Minibinder design against Leptonema illini protein tyrosine phosphatase

The binder covers a patch of this phosphatase made of a proline-containing loop and short helical stretches nearby. The surface mixes exposed hydrophobic side chains, including a tryptophan, with acidic and basic ones. The binder is a helical protein of 72 residues. All structures and binding effects described here come from computer modelling, and none has been measured.

Target sequence: MKKISVLFLCTGNTCRSQMADGYLRGRYGDRFESHSSGSAPDLRKFSETNGVHPYALEMLKRYGIATEGLHSKLWTPYIKGEIPIDIVLTLCGSGRDELEEACPIFPGRAVKAHWGVDDPSHVKGTAEEIDRAFEDAFRIIRRRIDALAALPVETMSREELQREVLHIAAMA

Starting binder sequence: GPLSIEEQLQQAMAFIKSFLKNEPRLERVSFERVRARLEEMLSGLDPEDREQQVDYHMELVKRRKAAYEAAQ

The predicted pose of the binder on its target:
């Protein structure tokens, strides 16, 4: 049975795309093959957790989601077409930082949408404030993934799917 | 050898990021020149992919410019 392949893409691949990847994989893995990558990850960051922000791992664990195998990686195999992808969802570029983050666009013919969400790793404050920022980001990610999973993605035309993933971005 | 598609995409993103982070450059931006530079940097992409990349990056610069001017 062929699963719908989804790539969650951001610049660093440390928190937002990792939480999205983990959630889709953990909740909807029977229907979806989930992936994440970064256009410019700094693989020296969070080395003890394979490039994944500790708070992102904590969020997934709070929701009972397995985190084994999650790691930060460069988008190279996806760009080369070595790993075919049906849907690409970018999570960077929310614009809430002092400087807007350039959000990579994936080349080729996959269905694409910008599901931007504020980067919680940039929040300054108490541990409690940072934790809340991660929870808020994860809530948006979950809402959008749940909406995607509610669609009959396996039987939709490319045009229908493209319209719906763009609609989901606008609803959040 | 010539730059790979991945390298071209990374160079274009770096160019735009440095541009967006530099308010004097943003204030004096020539959209025509930025577009021309992006098209040159991404010359190895298929025309449809190149157009999509260039349009995206140009929209980022235009939105950032407008926000910068509104904040003045």
């Amino acid at each position: 049975m062929k699963k719908i392949s989804v790539l969650f893409l951001c610049t660093g691949n440390t928190c937002r795309s990792q939480m999205a990847d983990g959630y889709l994989r953990g909740r909807y893995g029977d229907r979806f093959e989930s992936h994440s990558s970064g256009s410019a990850p700094d693989l020296r960051k969070f080395s003890e957790t394979n490039g994944v922000h500790p708070y992102a791992l904590e969020m997934l664990k709070r929701y009972g989601i397995a985190t084994e195998g999650l790691h930060s990686k460069l988008w190279t195999p996806y760009i080369k077409g070595e790993i075919p992808i049906d849907i690409v969802l970018t999570l960077c570029g929310s614009g809430r930082d002092e400087l807007e983050e350039a959000c990579p666009i994936f080349p080729g013919r996959a269905v694409k949408a910008h599901w931007g969400v504020d980067d919680p790793s940039h929040v300054k404050g108490t541990a409690e404030e940072i934790d809340r920022a991660f929870e808020d980001a994860f809530r948006i990610i979950r809402r959008r993934i749940d909406a995607l999973a509610a669609l009959p993605v396996e039987t939709m035309s490319r045009e229908e799917l493209q319209r719906e993933v763009l609609h989901i971005a606008a609803m959040a | 050898g010539p730059l790979s598609i991945e390298e071209q995409l990374q160079q274009a993103m770096a160019f735009i990021k440095s541009f967006l982070k530099n308010e004097p450059r943003l204030e004096r931006v020539s959209f025509e020149r930025v577009r021309a530079r992006l098209e040159e940097m991404l010359s190895g992409l298929d025309p449809e992919d190149r157009e999509q990349q260039v349009d995206y990056h140009m929209e980022l610069v235009k939105r950032r410019k407008a926000a910068y001017e509104a904040a003045q």

In the starting model, the binder's helix 1 sets Glu6 against the target's Trp75 and Thr76, with Leu9, Met13 and Lys17 continuing along the surface. From helix 4, Asp49, Gln52, Gln53, Tyr56 and Leu60 follow the target loop from Gly108 back to Ala102. Every change below is made in the binder. Each design is compared with the parent sequence, meaning the best design up to that point, which is initially the starting binder.

With Q52D, predicted binding comes out about equal to that of the parent sequence. The binder's Gln52, in helix 4, rests against the target's Ile105 and hydrogen bonds to its Lys112. Aspartate is shorter, but its negative charge could suit a neighboring lysine and offset the lost reach. The model cannot place this variant reliably, so that trade is conjecture. The parent sequence stays as it is.

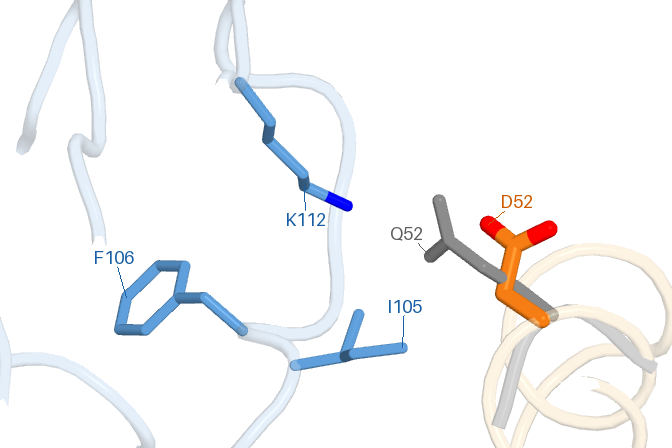
Q52D beside target Ile105, Phe106 and Lys112, with the old side chain in gray, the new one in orange and the target's residues in blue. The close-ups each come from a single predicted structure, whose polar contacts are dashed; some don't hold up in repeat predictions, and the text doesn't count them.

The predicted effect of D49L+L60D on binding is detrimental. In the parent sequence, Asp49 lies against the target's Pro107 and hydrogen bonds to the backbone of Gly108, while Leu60, farther along helix 4, touches the target's Ala102. A leucine side chain cannot hydrogen bond, and aspartate brings charge to a nonpolar contact near several target glutamates. Either could be costly, but the changes come together and the binding geometry is uncertain, so neither can be singled out. Both are dropped.

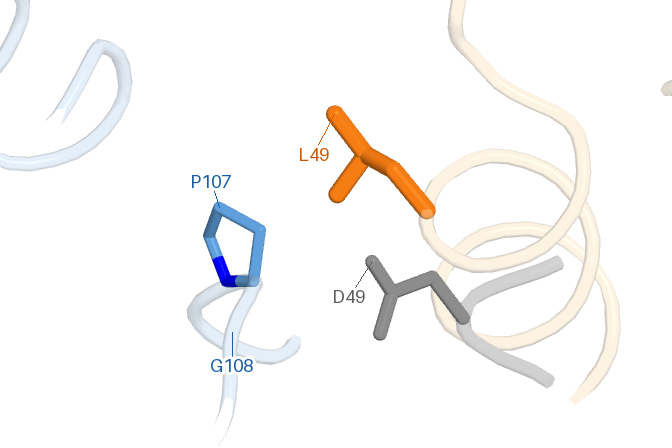
The D49L change with target Pro107 and Gly108.

The Q53M variant is predicted to engage the target less strongly than the parent sequence does. The binder's Gln53 sits against the target's Ile105 and hydrogen bonds to that residue's backbone. Methionine is of similar length but has no amide, so it may leave a polar backbone group covered and without a partner. No dependable model of the complex is available to check this, and the change is not kept.

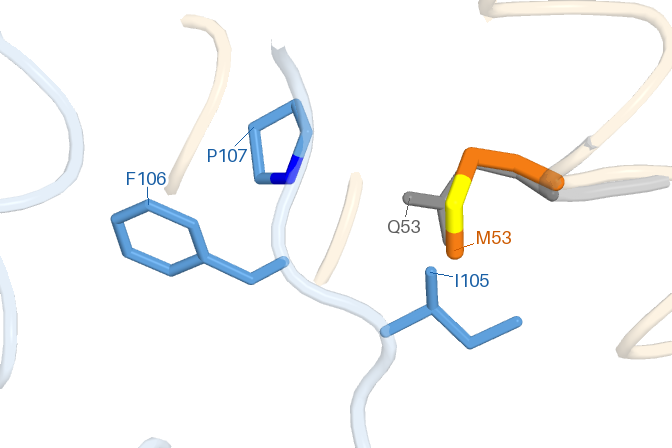
Q53M laid onto the earlier design's pose, with target Ile105, Phe106 and Pro107.

What M13Y+R64I does to predicted binding is weaken it. Met13 in helix 1 nestles against the target's Ser39 and Pro104, whereas Arg64 in helix 4 only grazes the target's Leu99. A rigid tyrosine ring may fit poorly where a flexible methionine can adapt, and isoleucine removes a positive charge near an acidic stretch of the target. The variant's position on the target is unresolved and the two effects cannot be separated. Neither change goes forward.

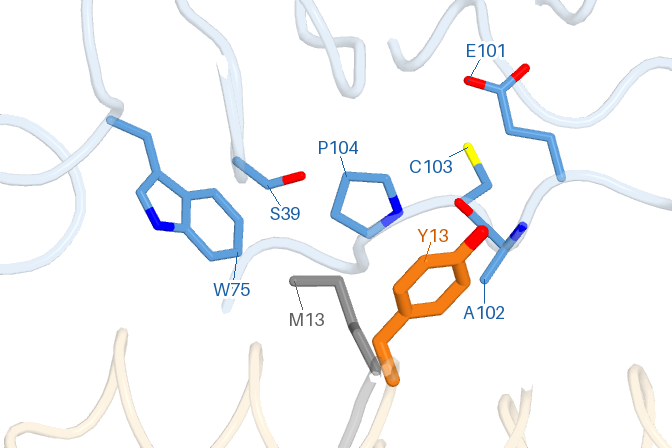
M13Y laid onto the earlier design's pose, with target Ser39, Trp75, Glu101, Ala102, Cys103 and Pro104.

The takeaway for K21W+Q52W is that predicted binding deteriorates. The binder's Lys21, in helix 1, has no lasting contact with the target, while Gln52 meets the target's Ile105 and Lys112. Tryptophan at both positions adds considerable bulk, removes a positive charge and gives up the amide that bonds to Lys112. The model offers no trustworthy arrangement to show which of these matters, and the parent sequence is retained.

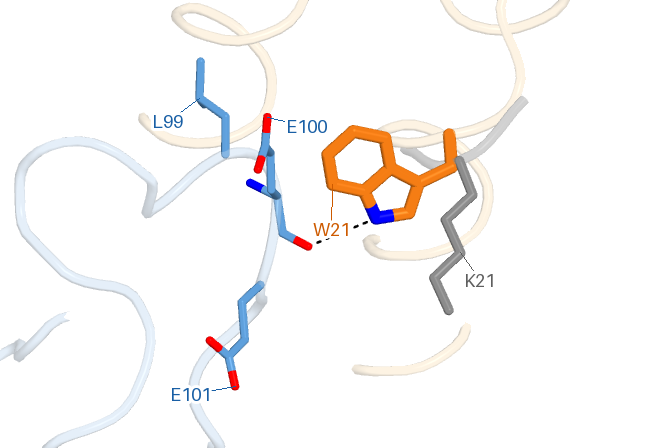
The K21W change with target Leu99, Glu100 and Glu101.

Variant D49E gives a loss in predicted affinity. Glutamate keeps the charge of the binder's Asp49 and adds just one methylene group. Since the aspartate both touches the target's Pro107 and bonds to the backbone of Gly108, the likely lesson is that reach matters here and charge alone is insufficient. That reading also fits the earlier leucine variant, though the new contacts cannot be assigned with confidence. Asp49 stays.

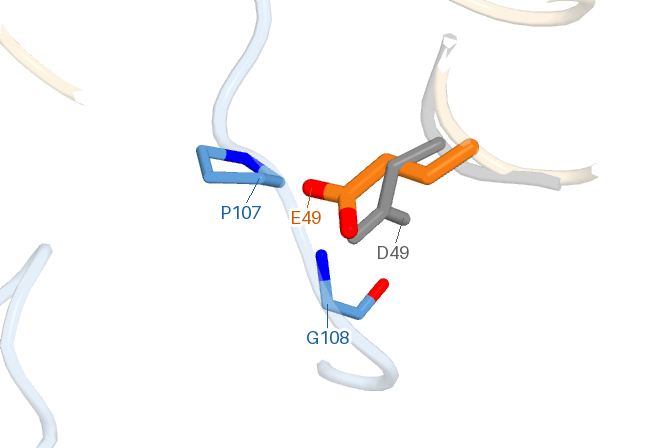
D49E laid onto the earlier design's pose, with target Pro107 and Gly108.

With Q10T+Q53N, predicted binding comes out stronger than for the parent sequence. The binder's Gln10, in helix 1, only brushes the target's Ser39 and Trp75, and threonine keeps just the faint touch on Ser39. Asn53 still rests against the target's Ile105, although the backbone hydrogen bond made by glutamine is absent from this model. The new contacts are elsewhere: binder Leu20 reaches target Glu100 and Glu101, and binder Leu60 reaches target Leu99. Shorter polar side chains may let the helices settle differently, but neither change can take the credit alone. Both enter the parent sequence.

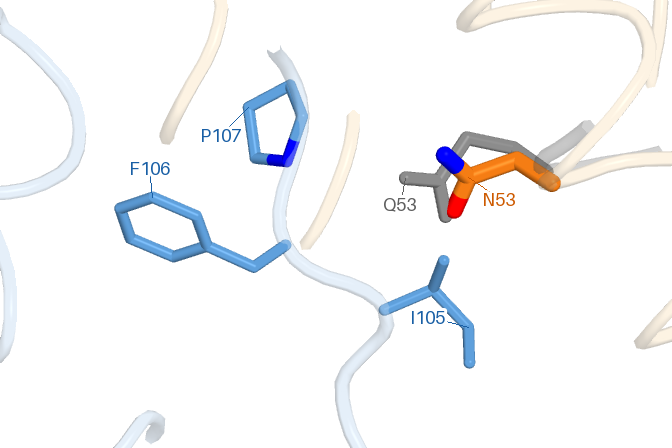
The Q53N change with target Ile105, Phe106 and Pro107.

The predicted effect of E6A on binding is strongly detrimental. The binder's Glu6, near the start of helix 1, lies along the target's Trp75 and Thr76 and hydrogen bonds to Thr76. Alanine has neither the length to cover that surface nor a polar group for the bond. The model no longer settles on a clear binding mode, which suggests that Glu6 helps anchor this end of the helix. The change is discarded.

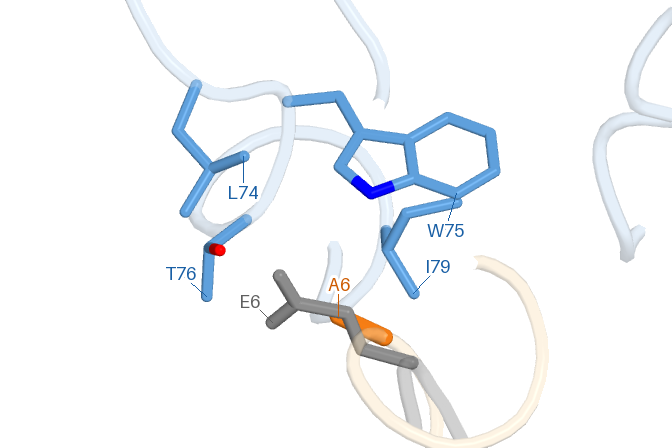
E6A with target Leu74, Trp75, Thr76 and Ile79.

The L60Y variant is predicted to engage the target far less strongly than the parent sequence does. The binder's Leu60 now fits against the target's Leu99 and Ala102, a nonpolar setting well matched to an aliphatic side chain. Tyrosine is longer, flat and tipped with a hydroxyl, and may simply not fit, although its placement is too uncertain to confirm a clash. Along with the earlier aspartate variant, this hints at a preference for a medium-sized hydrophobic residue. Leu60 remains.

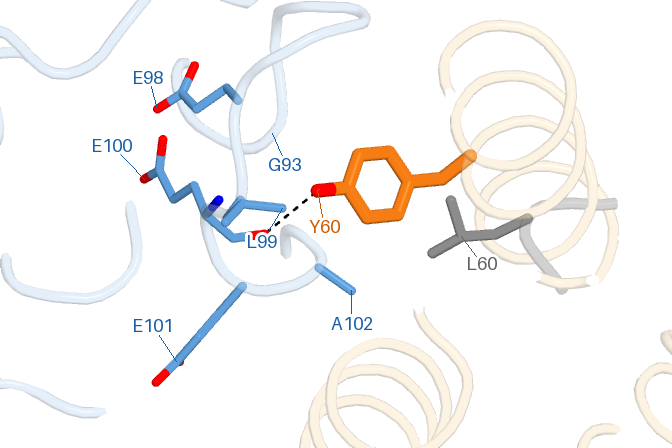
L60Y with target Gly93, Glu98, Leu99, Glu100, Glu101 and Ala102.

What E6Q does to predicted binding is weaken it. Gln6 keeps the contact with the target's Trp75 and the hydrogen bond to Thr76, but no longer sits snugly against Thr76. Across the interface, the binder's Leu60 and Arg63 both lose touch with target Leu99. Glutamine is nearly the same shape as glutamate, so the charged carboxylate may be the better partner here, helping to hold the whole binder in position. The parent sequence keeps Glu6.

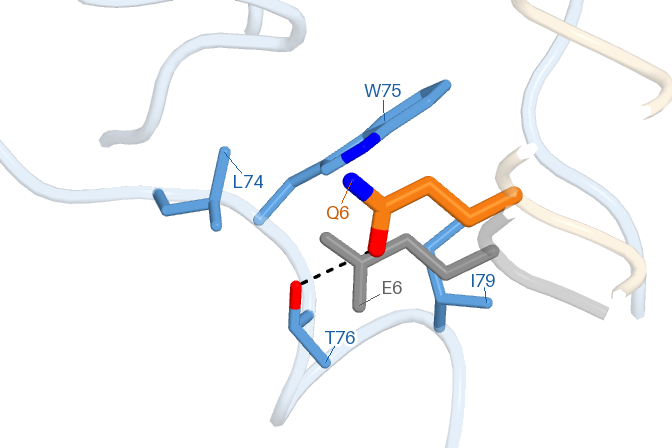
E6Q with target Leu74, Trp75, Thr76 and Ile79.

The takeaway for R64H is that predicted binding deteriorates. In the current parent sequence, Arg64 leans on the target's Leu99 and forms a salt bridge with its Glu100. Histidine, shorter and mostly uncharged at neutral pH, keeps the Leu99 contact but loses the bridge. Binder Leu20 also parts from target Glu100 and Glu101, and binder Leu60 from target Ala102. A long, positive side chain seems to secure this acidic edge, which is consistent with the earlier design containing R64I. The change is set aside.

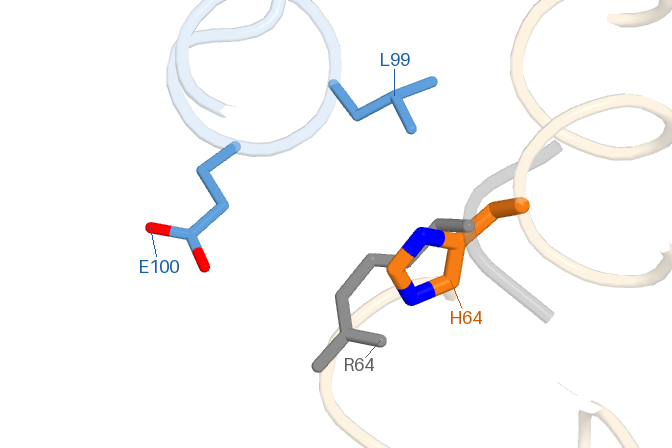
R64H with target Leu99 and Glu100.

Variant H57F gives a gain in predicted affinity. The binder's His57, in helix 4, makes only glancing contact with the target's Cys103, whereas phenylalanine settles against the target's Pro104. Aromatic rings pair well with proline, and a nonpolar ring is easier to bury than histidine, which plausibly explains the gain. Binder Tyr56 also acquires a hydrogen bond to target Glu98. The improvement comes despite lost contacts from binder Leu20 to target Glu101 and binder Gln52 to target Ile105, and a lost salt bridge from binder Glu48 to target Arg109. H57F joins the parent sequence.

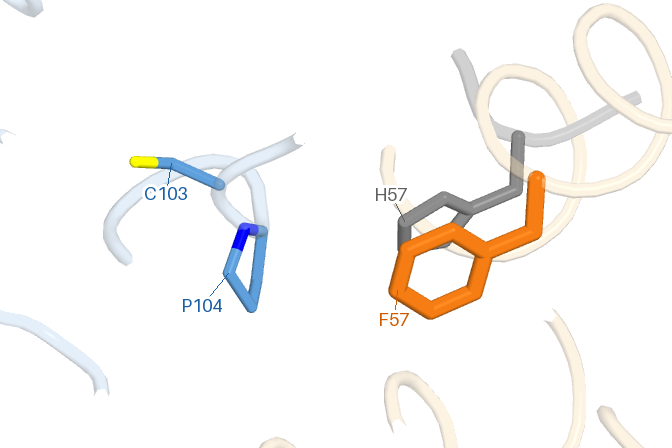
H57F with target Cys103 and Pro104.

With L20A, predicted binding comes out stronger than for the parent sequence. Leu20 in helix 1 touches the target's Leu99, but the smaller alanine touches both Leu99 and Glu100. Binder Ile16 gains contact with target Leu99, binder Lys17 meets target Glu100, and binder Arg64 adds a hydrogen bond to the backbone of target Arg96. In exchange, binder Met13 leaves target Ala102 and the bond from Tyr56 to target Glu98 disappears. The pattern suggests that leucine holds the helix slightly away and alanine allows a closer approach. L20A is carried forward.

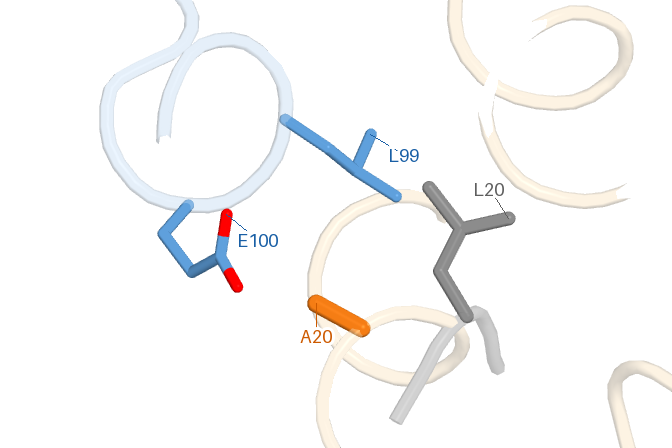
L20A with target Leu99 and Glu100.

The predicted effect of E6A on binding, in the parent sequence that now includes Phe57 and Ala20, is detrimental. Ala6 touches the target's Ile79 but gives up the contacts with Trp75 and Thr76, including the hydrogen bond. Far from the change, binder Arg64 loses both its bond to the target's Arg96 backbone and its salt bridge to Glu100. The penalty is smaller than before, perhaps because the rest of the interface holds better, but a methyl group still appears a poor substitute for glutamate. The change is not adopted.

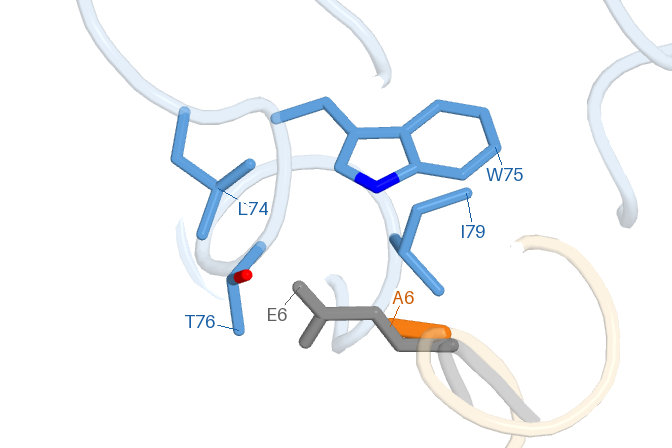
E6A in the updated binder, with target Leu74, Trp75, Thr76 and Ile79.

The E6A+K17R variant is predicted to engage the target less strongly than the parent sequence does. Lys17 in helix 1 lies against the target's Glu100 and Ala102. Arginine stays against Glu100 and hydrogen bonds to the backbone of both residues, while binder Met13 regains target Ala102. However, Ala6 again trades Trp75 and Thr76 for Ile79, and Arg64 again loses its polar links. The new bonds evidently do not make up for losing Glu6, and the value of K17R alone is unknown. Neither change is kept.

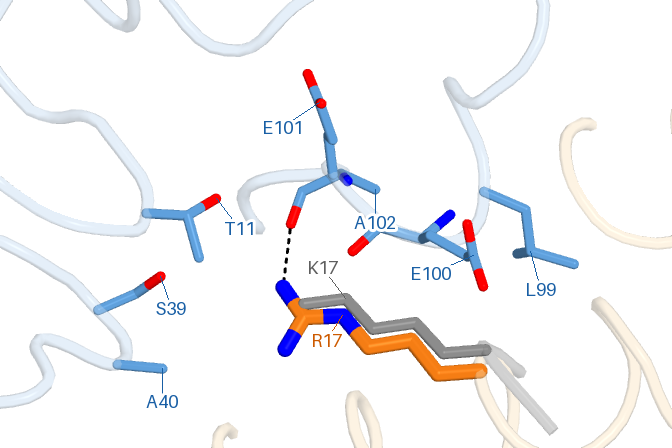
The K17R change with target Thr11, Ser39, Ala40, Leu99, Glu100, Glu101 and Ala102.

The best design overall is Q10T+L20A+Q53N+H57F. It is predicted to bind far more strongly than the starting binder, and its interface is modelled with confidence.

Final binder sequence: GPLSIEEQLTQAMAFIKSFAKNEPRLERVSFERVRARLEEMLSGLDPEDREQNVDYFMELVKRRKAAYEAAQ

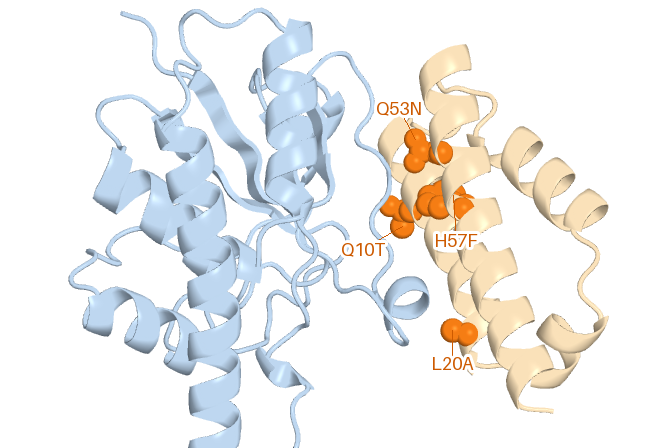
The whole final complex, with the target in pale blue, the binder in pale orange and the side chains that differ from the start as orange spheres.

For this target, the predictions favor a hydrophobic center held by polar contacts at its edges. In helix 1, they favor glutamate at position 6, against target Trp75 and Thr76, and a small residue at position 20, against target Leu99 and Glu100. Between these, the final model has binder Leu9, Met13 and Ile16 covering target Trp75, Pro107, Pro104 and Leu99. In helix 4, they favor a nonpolar aromatic at 57 on target Pro104 and leucine at 60 on target Leu99. Short polar side chains suit the target's loop backbone: aspartate at 49 for Gly108, and asparagine at 53, introduced together with Thr10, which does bond to Ile105 in the final model. Charges are complementary at the rim, where binder Glu48 and Asp49 pair with target Arg109, Arg63 with target Glu98, and Arg64 with target Glu100.

The predictions argue against shortening or neutralizing the binder's Glu6, lengthening Asp49, putting methionine at 53 or tyrosine at 60, and replacing Arg64 with histidine. Added bulk at positions 13, 21 and 52 is also suspect, though it appears only in paired changes.